# Binder mutations at the surface of a bacterial lipoprotein

The target is a bacterial lipoprotein.

Target sequence: MSKMNLRRAAPVIFAFLTFFALASCSQTGVKDASSLRGGETRPTLSPLNYTGVTALAYQAARDIPEVLDSLYCYCDCAKHSGHKSLLSCYVDEHAVHCDICIDEALMAYDLHRQGKDAVAIREAVDARFARASH

Starting binder: FDRYFRRYYKRYSRYFKKFRNVDILFDILLNLAEEYLKEQAKKNPSSTKVIKLKIIIRMIKITRRLARRSGDEKAFFRRFLILEYYLARIIKQ

The two are predicted to dock like this:
């Protein structure tokens, strides 16, 4: 199959873009992404209420809420009832005072723009923050 | 500005130590600014605030491009804070 398709794939020679396009279309690893969702449906607070890195974290939560809803919140605010995921820290002012919540959101944003899916991002965040919480 | 710089320098320095990526800060700042511009342009597309937002967004884009091409993105951290500071002032007007 692969050999016979080489000549027919010439018009898809932008298949050199497959290292790009395959990386962009690498969706085969997102098996359980929906099962990671905590189910937070409340809107996040506006980044316009804040300045500095806090504003950027709230903007990240607005940009990729589905990713943040797939992450565990490793700060002490996870002890409060009502939190379903990291996204829950951004529906109120818990994230304003929480460097961990900010670090999780910025790390998630960085990995997401690198093309990582929610499963890969969750694994990386857990590896980084789970040991630190103890 | 100097007070703003001292206030946020420690928090951003900790981020640089952990992540070493200034471009992500530019990226998120640009998303914030462009989203706000879209909202303001719906209300009054010819307002002074819309004009200022268009200018600051262009400056953010240019500075980000320079930071990427420099190979030393850390050198652009102070310029990043200046841009964030002015954006924050425009938002509060």
């Amino acid at each position: 199959m692969s050999k016979m398709n080489l000549r027919r794939a010439a018009p898809v020679i932008f298949a050199f873009l497959t290292f790009f396009a395959l990386a962009s279309c690498s969706q085969t690893g997102v098996k359980d992404a929906s099962s990671l969702r905590g189910g937070e449906t409340r809107p996040t607070l506006s980044p316009l209420n804040y300045t500095g890195v806090t504003a950027l974290a709230y903007q990240a939560a607005r940009d990729i809420p589905e990713v943040l809803d797939s992450l565990y919140c490793y700060c002490d605010c996870a002890k409060h009832s009502g939190h379903k995921s990291l996204l829950s820290c951004y529906v109120d002012e818990h994230a304003v005072h929480c460097d961990i919540c900010i670090d999780e959101a910025l790390m998630a944003y960085d990995l997401h723009r690198q093309g990582k899916d929610a499963v890969a991002i969750r694994e990386a965040v857990d590896a980084r923050f789970a040991r630190a919480s103890h | 500005f100097d007070r703003y710089f001292r206030r946020y320098y420690k928090r951003y320095s900790r981020y640089f130590k952990k992540f070493r990526n200034v471009d992500i800060l530019f990226d998120i700042l640009l998303n914030l600014a462009e989203e706000y511009l879209k909202e303001q342009a719906k209300k009054n597309p010819s307002s002074t605030k819309v004009i200022k937002l268009k200018i600051i967004i262009r400056m953010i884009k240019i500075t980000r491009r320079l930071a990427r091409r420099s190979g030393d993105e850390k050198a652009f951290f102070r310029r990043f804070l200046i841009l964030e500071y002015y954006l924050a002032r425009i938002i509060k007007q």

All structures and outcomes here come from computational prediction, and none was measured in a laboratory.

## The binder's first two helices

In step 1, carrying R14K, D27M and L32N, the binder is predicted to bind far worse than the starting design, which is the first baseline. No reliable complex emerges. Originally, R14 and D27 form salt bridges with target D99 and R113, and L32 rests against target P47, L48 and Q59. Losing both an acid and a hydrophobic side chain may be costly.

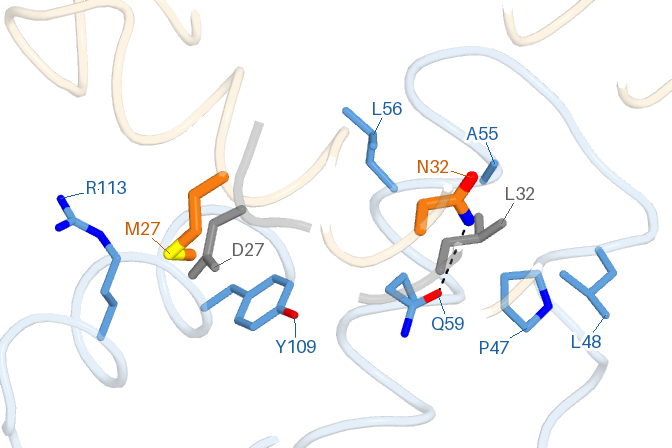
L32N and D27M near target L48, Q59 and R113, with old side chains gray, new ones orange and target residues blue. Throughout, dashed lines are the polar contacts of just the one model drawn; a bond that most other predictions lack is treated as absent in the text.

In step 2, Y8L, I24A and A88S seem neutral for predicted binding, and the baseline stays. L8 cannot make the tyrosine's hydrogen bond to target T51. A24 keeps target D110 but no longer reaches L106 or Y109, while S88 remains peripheral. New contacts with target L48, Y50 and A55 may compensate.

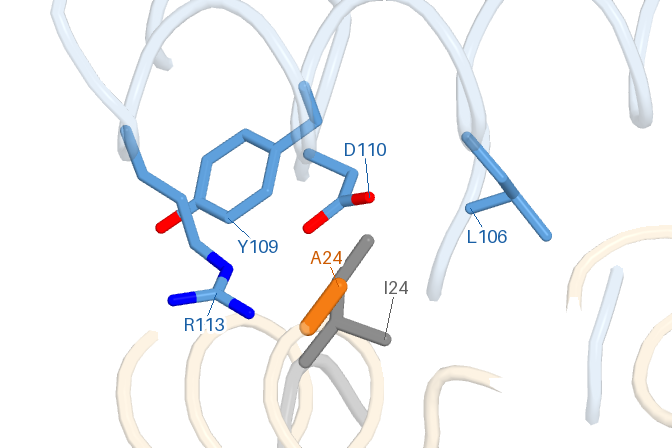
I24A beside target L106, Y109, D110 and R113.

Step 3 evaluates Y4F, Y15R and L32Q: predicted binding is much weaker, with no dependable pose. F4 lacks the hydroxyl that bonded to the target's G52 backbone. The other mutations put polar groups where the binder met target L106 and L48, plausibly a poor match for leucines.

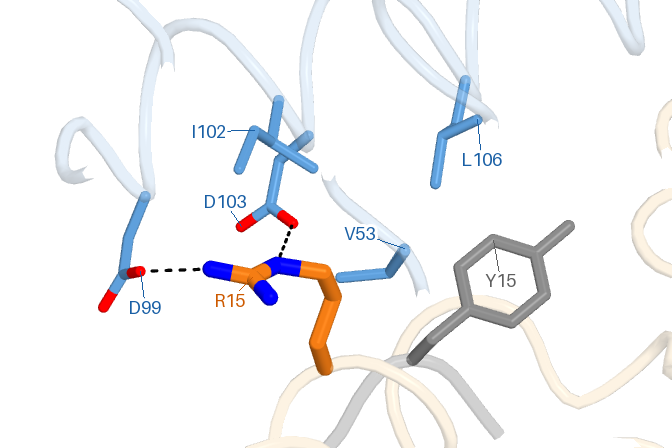
Y15R near target D99, D103 and L106.

With Y8M, Y15A and D23F, the step 4 binder is expected to bind worse than the baseline. A15 still touches target L106 and adds D103, but M8 loses the hydrogen bond to target T51, and F23 gives up the salt bridge to target R113. Neither finds a steady replacement.

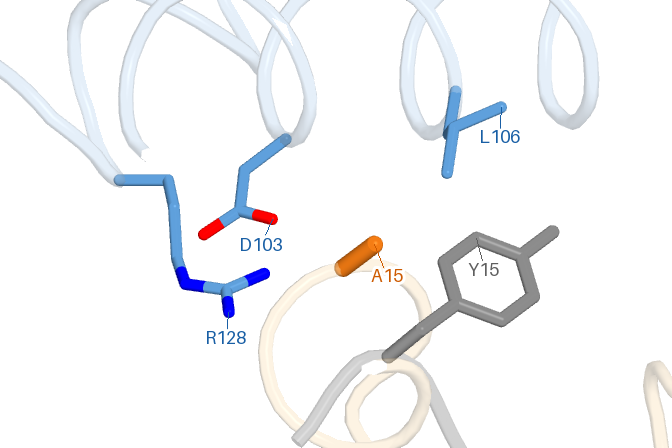
Y15A near target D103, L106 and R128, with the old binder superimposed on the new pose.

Step 5, combining D23E, D27E and L29A, seems to hurt predicted binding severely, leaving placement uncertain. Both acids facing target R113 keep their charge but lengthen, and alanine shortens the side chain that met target L56. Conserving charge is not enough in this combination.

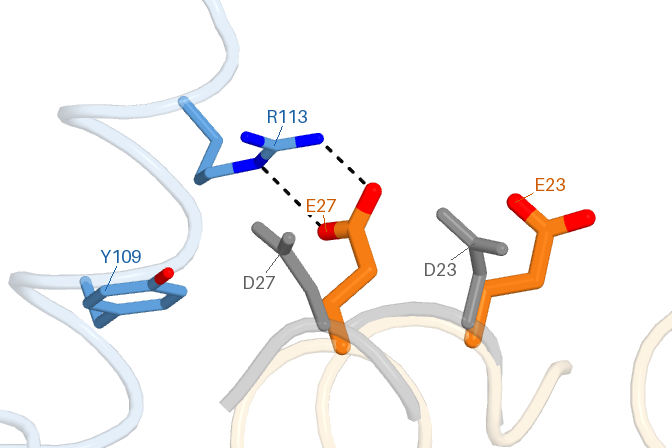
D27E and D23E beside target Y109 and R113.

Step 6 evaluates L29A with L32F, and computed binding is again much weaker, without a credible pose. Both positions stay hydrophobic, so the problem may be shape: too little side chain at target L56, or a rigid ring against P47, L48 and Q59.

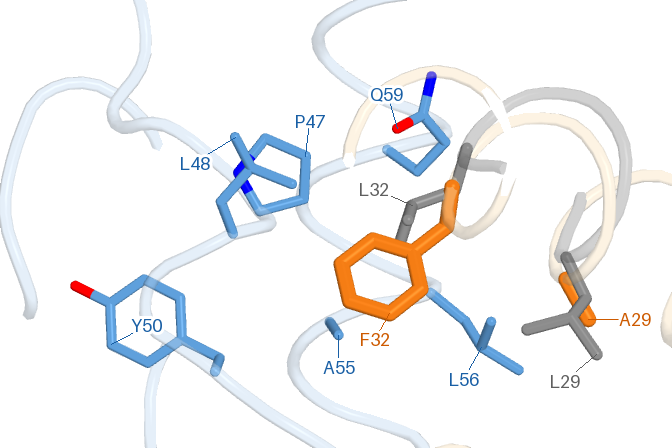
L32F and L29A near target P47, L48, L56 and Q59.

## The target surface from T51 to R113

Carrying R11E, Y15F and I24T, the step 7 binder is predicted to bind better and becomes the baseline. T24 trades contact with target L106 for hydrogen bonds to D110 and R113, while F15 still covers L106. E11 keeps target V53 but loses the hydrogen bond to T54 and the salt bridge to D99. The threonine's bonds may outweigh those losses, although no mutation is isolated.

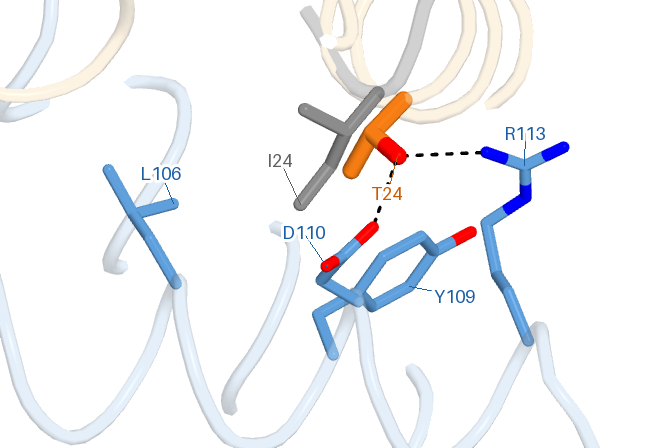
I24T among target L106, Y109, D110 and R113.

In step 8, L29Y and N31R appear very damaging to predicted binding. Y29 presses more closely on target L56. R31 forms a salt bridge with target D63, replacing the asparagine's hydrogen bonds to D63 and Y109. Binder F80 and I91 lose target L56 and L48, suggesting that the larger side chains disturb the surrounding fit.

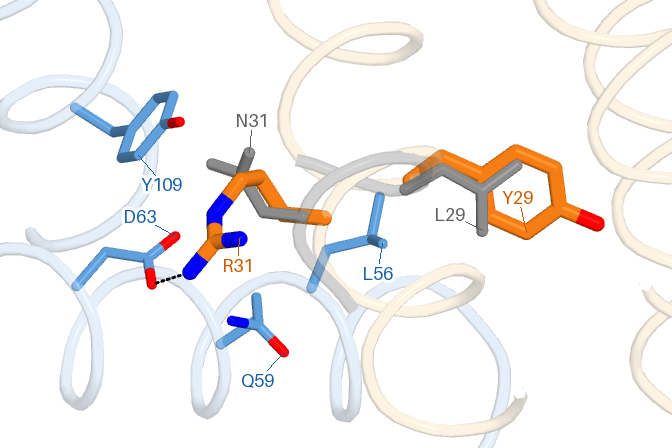
N31R and L29Y near target L56, Q59, D63 and Y109.

Step 9 evaluates Y12I, T24R and E39W, giving much weaker predicted binding and no trustworthy pose. Isoleucine cannot reproduce Y12's hydrogen bonds to the target backbone at G52 and V53. R24 may be repelled by target R113, and W39 cannot retain the salt bridge to target R62.

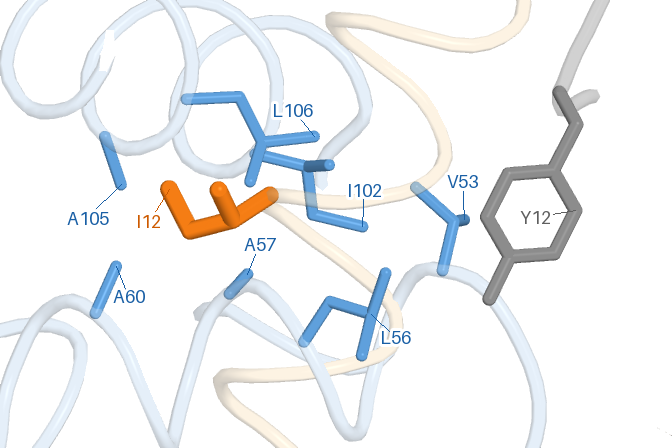
Y12I near target V53, L56 and L106, with the variant superimposed on the earlier pose.

With F19Y and E84V, the step 10 binder is expected to bind worse. Y19 meets target M107 as phenylalanine did, but V84 on helix 4 loses the hydrogen bond to the target's G52 backbone. Binder Y8 also loses its bond to T51, so the hold on this target loop may loosen.

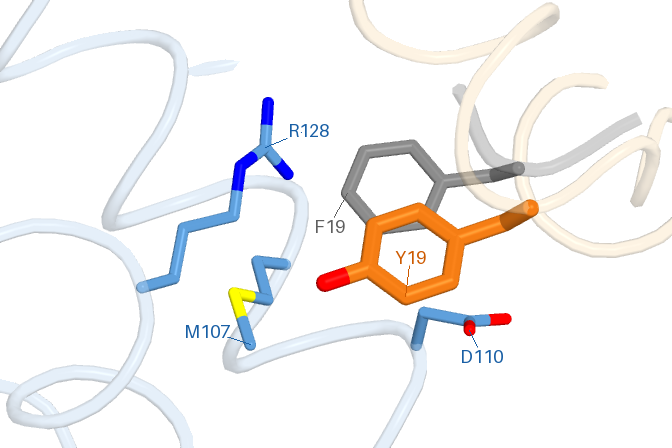
F19Y near target M107, D110 and R128.

In step 11, I28L and Y36F seem to hurt predicted binding. L28 retains target L56, Q59 and Y109 and adds A60, and F36 stays on target L48. Binder E35 loses its hydrogen bond to target Q59, but the contacts offer little further explanation.

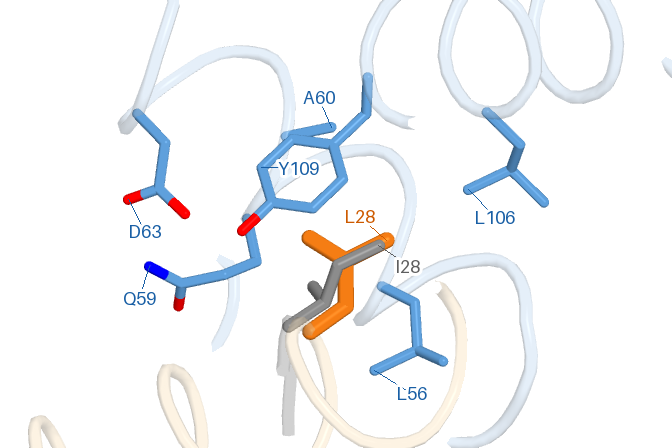
I28L among target L56, Q59, A60 and Y109.

## The binder's acidic residues and their neighbors

Step 12 evaluates D27N and K92L, and modelled binding is weaker. L92 makes closer contact with target T51. N27 still touches target R113 but loses the salt bridge, along with its hydrogen bond and packing against Y109. Asparagine has the shape of aspartate without the charge that suits an arginine.

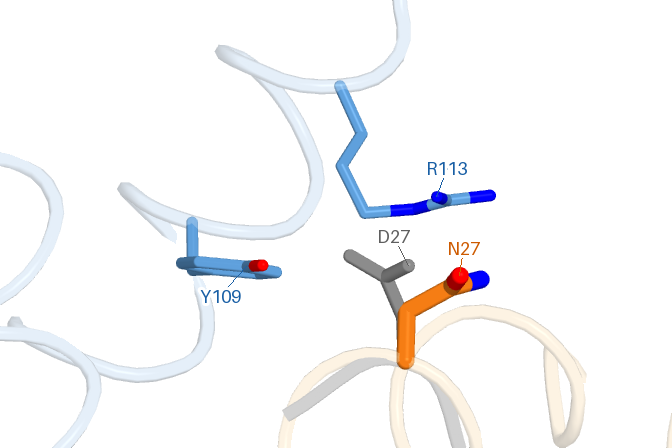
D27N beside target Y109 and R113.

Carrying Y8F and D27N, the step 13 binder is also predicted to bind worse. F8 lies against target T51 and G52 without the hydrogen bond to T51, and N27 repeats its losses. Two weaker variants sharing D27N suggest that the charge matters.

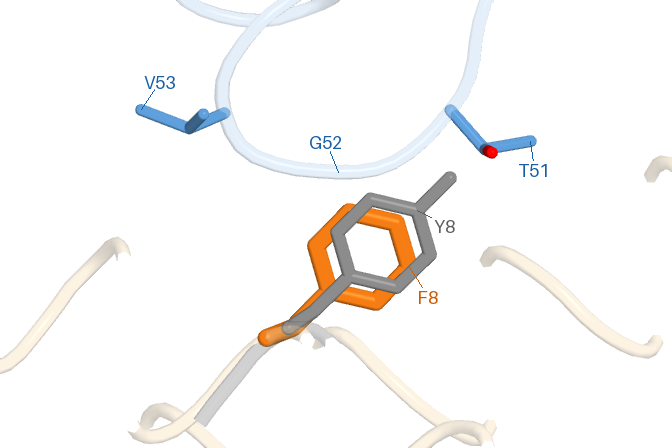
Y8F beside target T51, G52 and V53.

In step 14, D23E, E35D and I91V seem neutral for predicted binding, so the baseline stands. E23 keeps the salt bridge to target R113, and D35 keeps its bonds to target Q59 and R62. V91 only grazes target L48, and binder D27 loses Y109. This tolerance makes D23E an unlikely sole cause of the step 5 result.

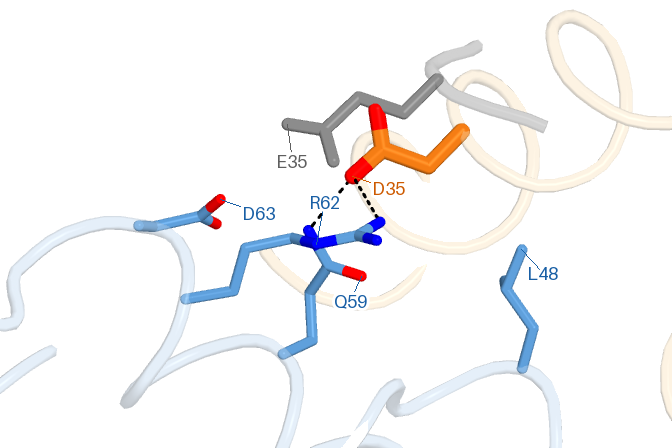
E35D near target Q59, R62 and D63.

## The G52 loop and the D110 helix of the target

Step 15 evaluates Y8L, F19N and E84L, with weaker predicted binding. L8 has no steady partner, and N19 leaves target M107. L84 lies against target G52 and L56 but cannot hydrogen-bond through its side chain. Since Y8L was tolerated in step 2, the other mutations are likelier causes.

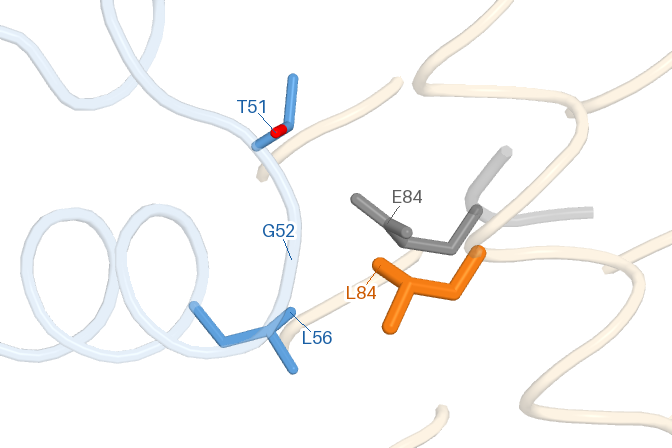
E84L near target T51, G52 and L56.

With F19L and T24W, the step 16 binder is expected to bind far worse. L19 moves from target M107 to D110. W24 spreads over target L106, Y109, D110 and R113, keeping a hydrogen bond to D110. Meanwhile, binder Y8 and Y12 lose hydrogen bonds to target T51 and G52, perhaps because the bulky indole shifts the binder.

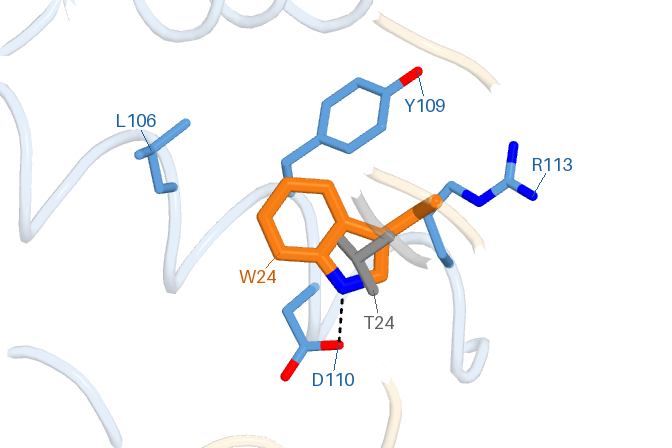
T24W against target L106, Y109, D110 and R113.

In step 17, Y8R, T24M and L32P seem to hurt predicted binding greatly, and no convincing complex forms. R8 replaces the ring at target G52, and M24 lacks the hydroxyl that bonded to target D110 and R113. Proline probably distorts helix 2 where L32 met target P47, A55 and Q59.

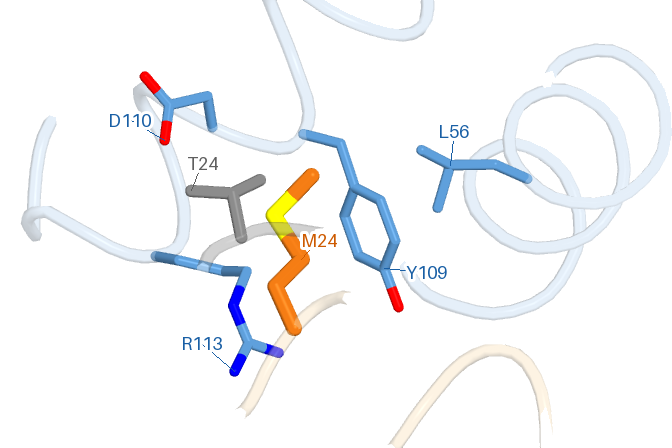
T24M near target Y109, D110 and R113.

Step 18 evaluates T24L and E84D: predicted binding is stronger, and both are carried forward. L24 gives up the threonine's hydrogen bonds but packs against target L106, Y109, D110 and R113. Binder F19 gains target D103 and R128, while the shorter D84 loses its hydrogen bond to target G52. Improved packing may explain the gain, though neither mutation is tested alone.

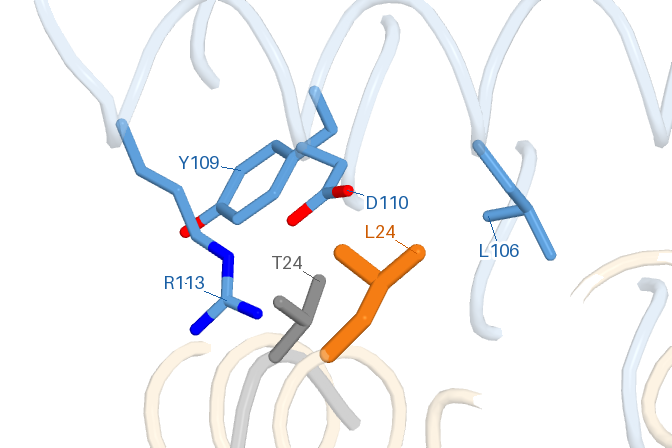
T24L among target L106, Y109, D110 and R113.

## What the predictions favor

The step 18 design is the best overall. It carries R11E, Y15F, I24L and E84D, and is predicted to bind far better than the start, with a confidently modelled interface.

Final binder: FDRYFRRYYKEYSRFFKKFRNVDLLFDILLNLAEEYLKEQAKKNPSSTKVIKLKIIIRMIKITRRLARRSGDEKAFFRRFLILDYYLARIIKQ

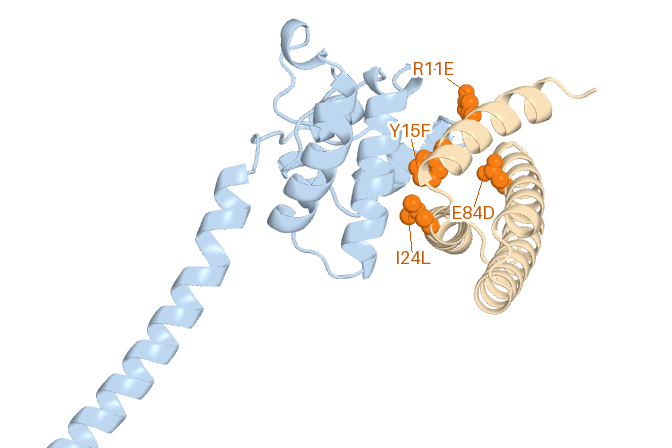
The final complex, with the target pale blue, the binder pale orange and side chains that differ from the start as orange spheres.

Because mutations come in groups, preferences at single positions are inferences. The predictions favor a hydrophobic core on helix 2, with binder L25, I28, L29 and L32 covering target A55, L56 and Q59. Position 24 accepts small or medium side chains, with leucine in the best design. On helix 1, the favored residues are aromatic: Y12 at the target's G52 backbone, F15 on L106 and F19 on M107.

Complementary polar groups surround this core. Binder R14 and K18 face target D99 and D103, and N31 bonds to target D63 and Y109. Aspartate suits position 27 opposite target R113, while either acid appears acceptable at 23 and 35, facing target R113 and R62.

The predictions discourage replacing binder L29 or L32, since every such variant fares far worse. They also argue against neutralizing D27, placing tryptophan or arginine at 24, and making position 84 hydrophobic. Added contacts at one position appear worthwhile only when the rest of the interface stays seated.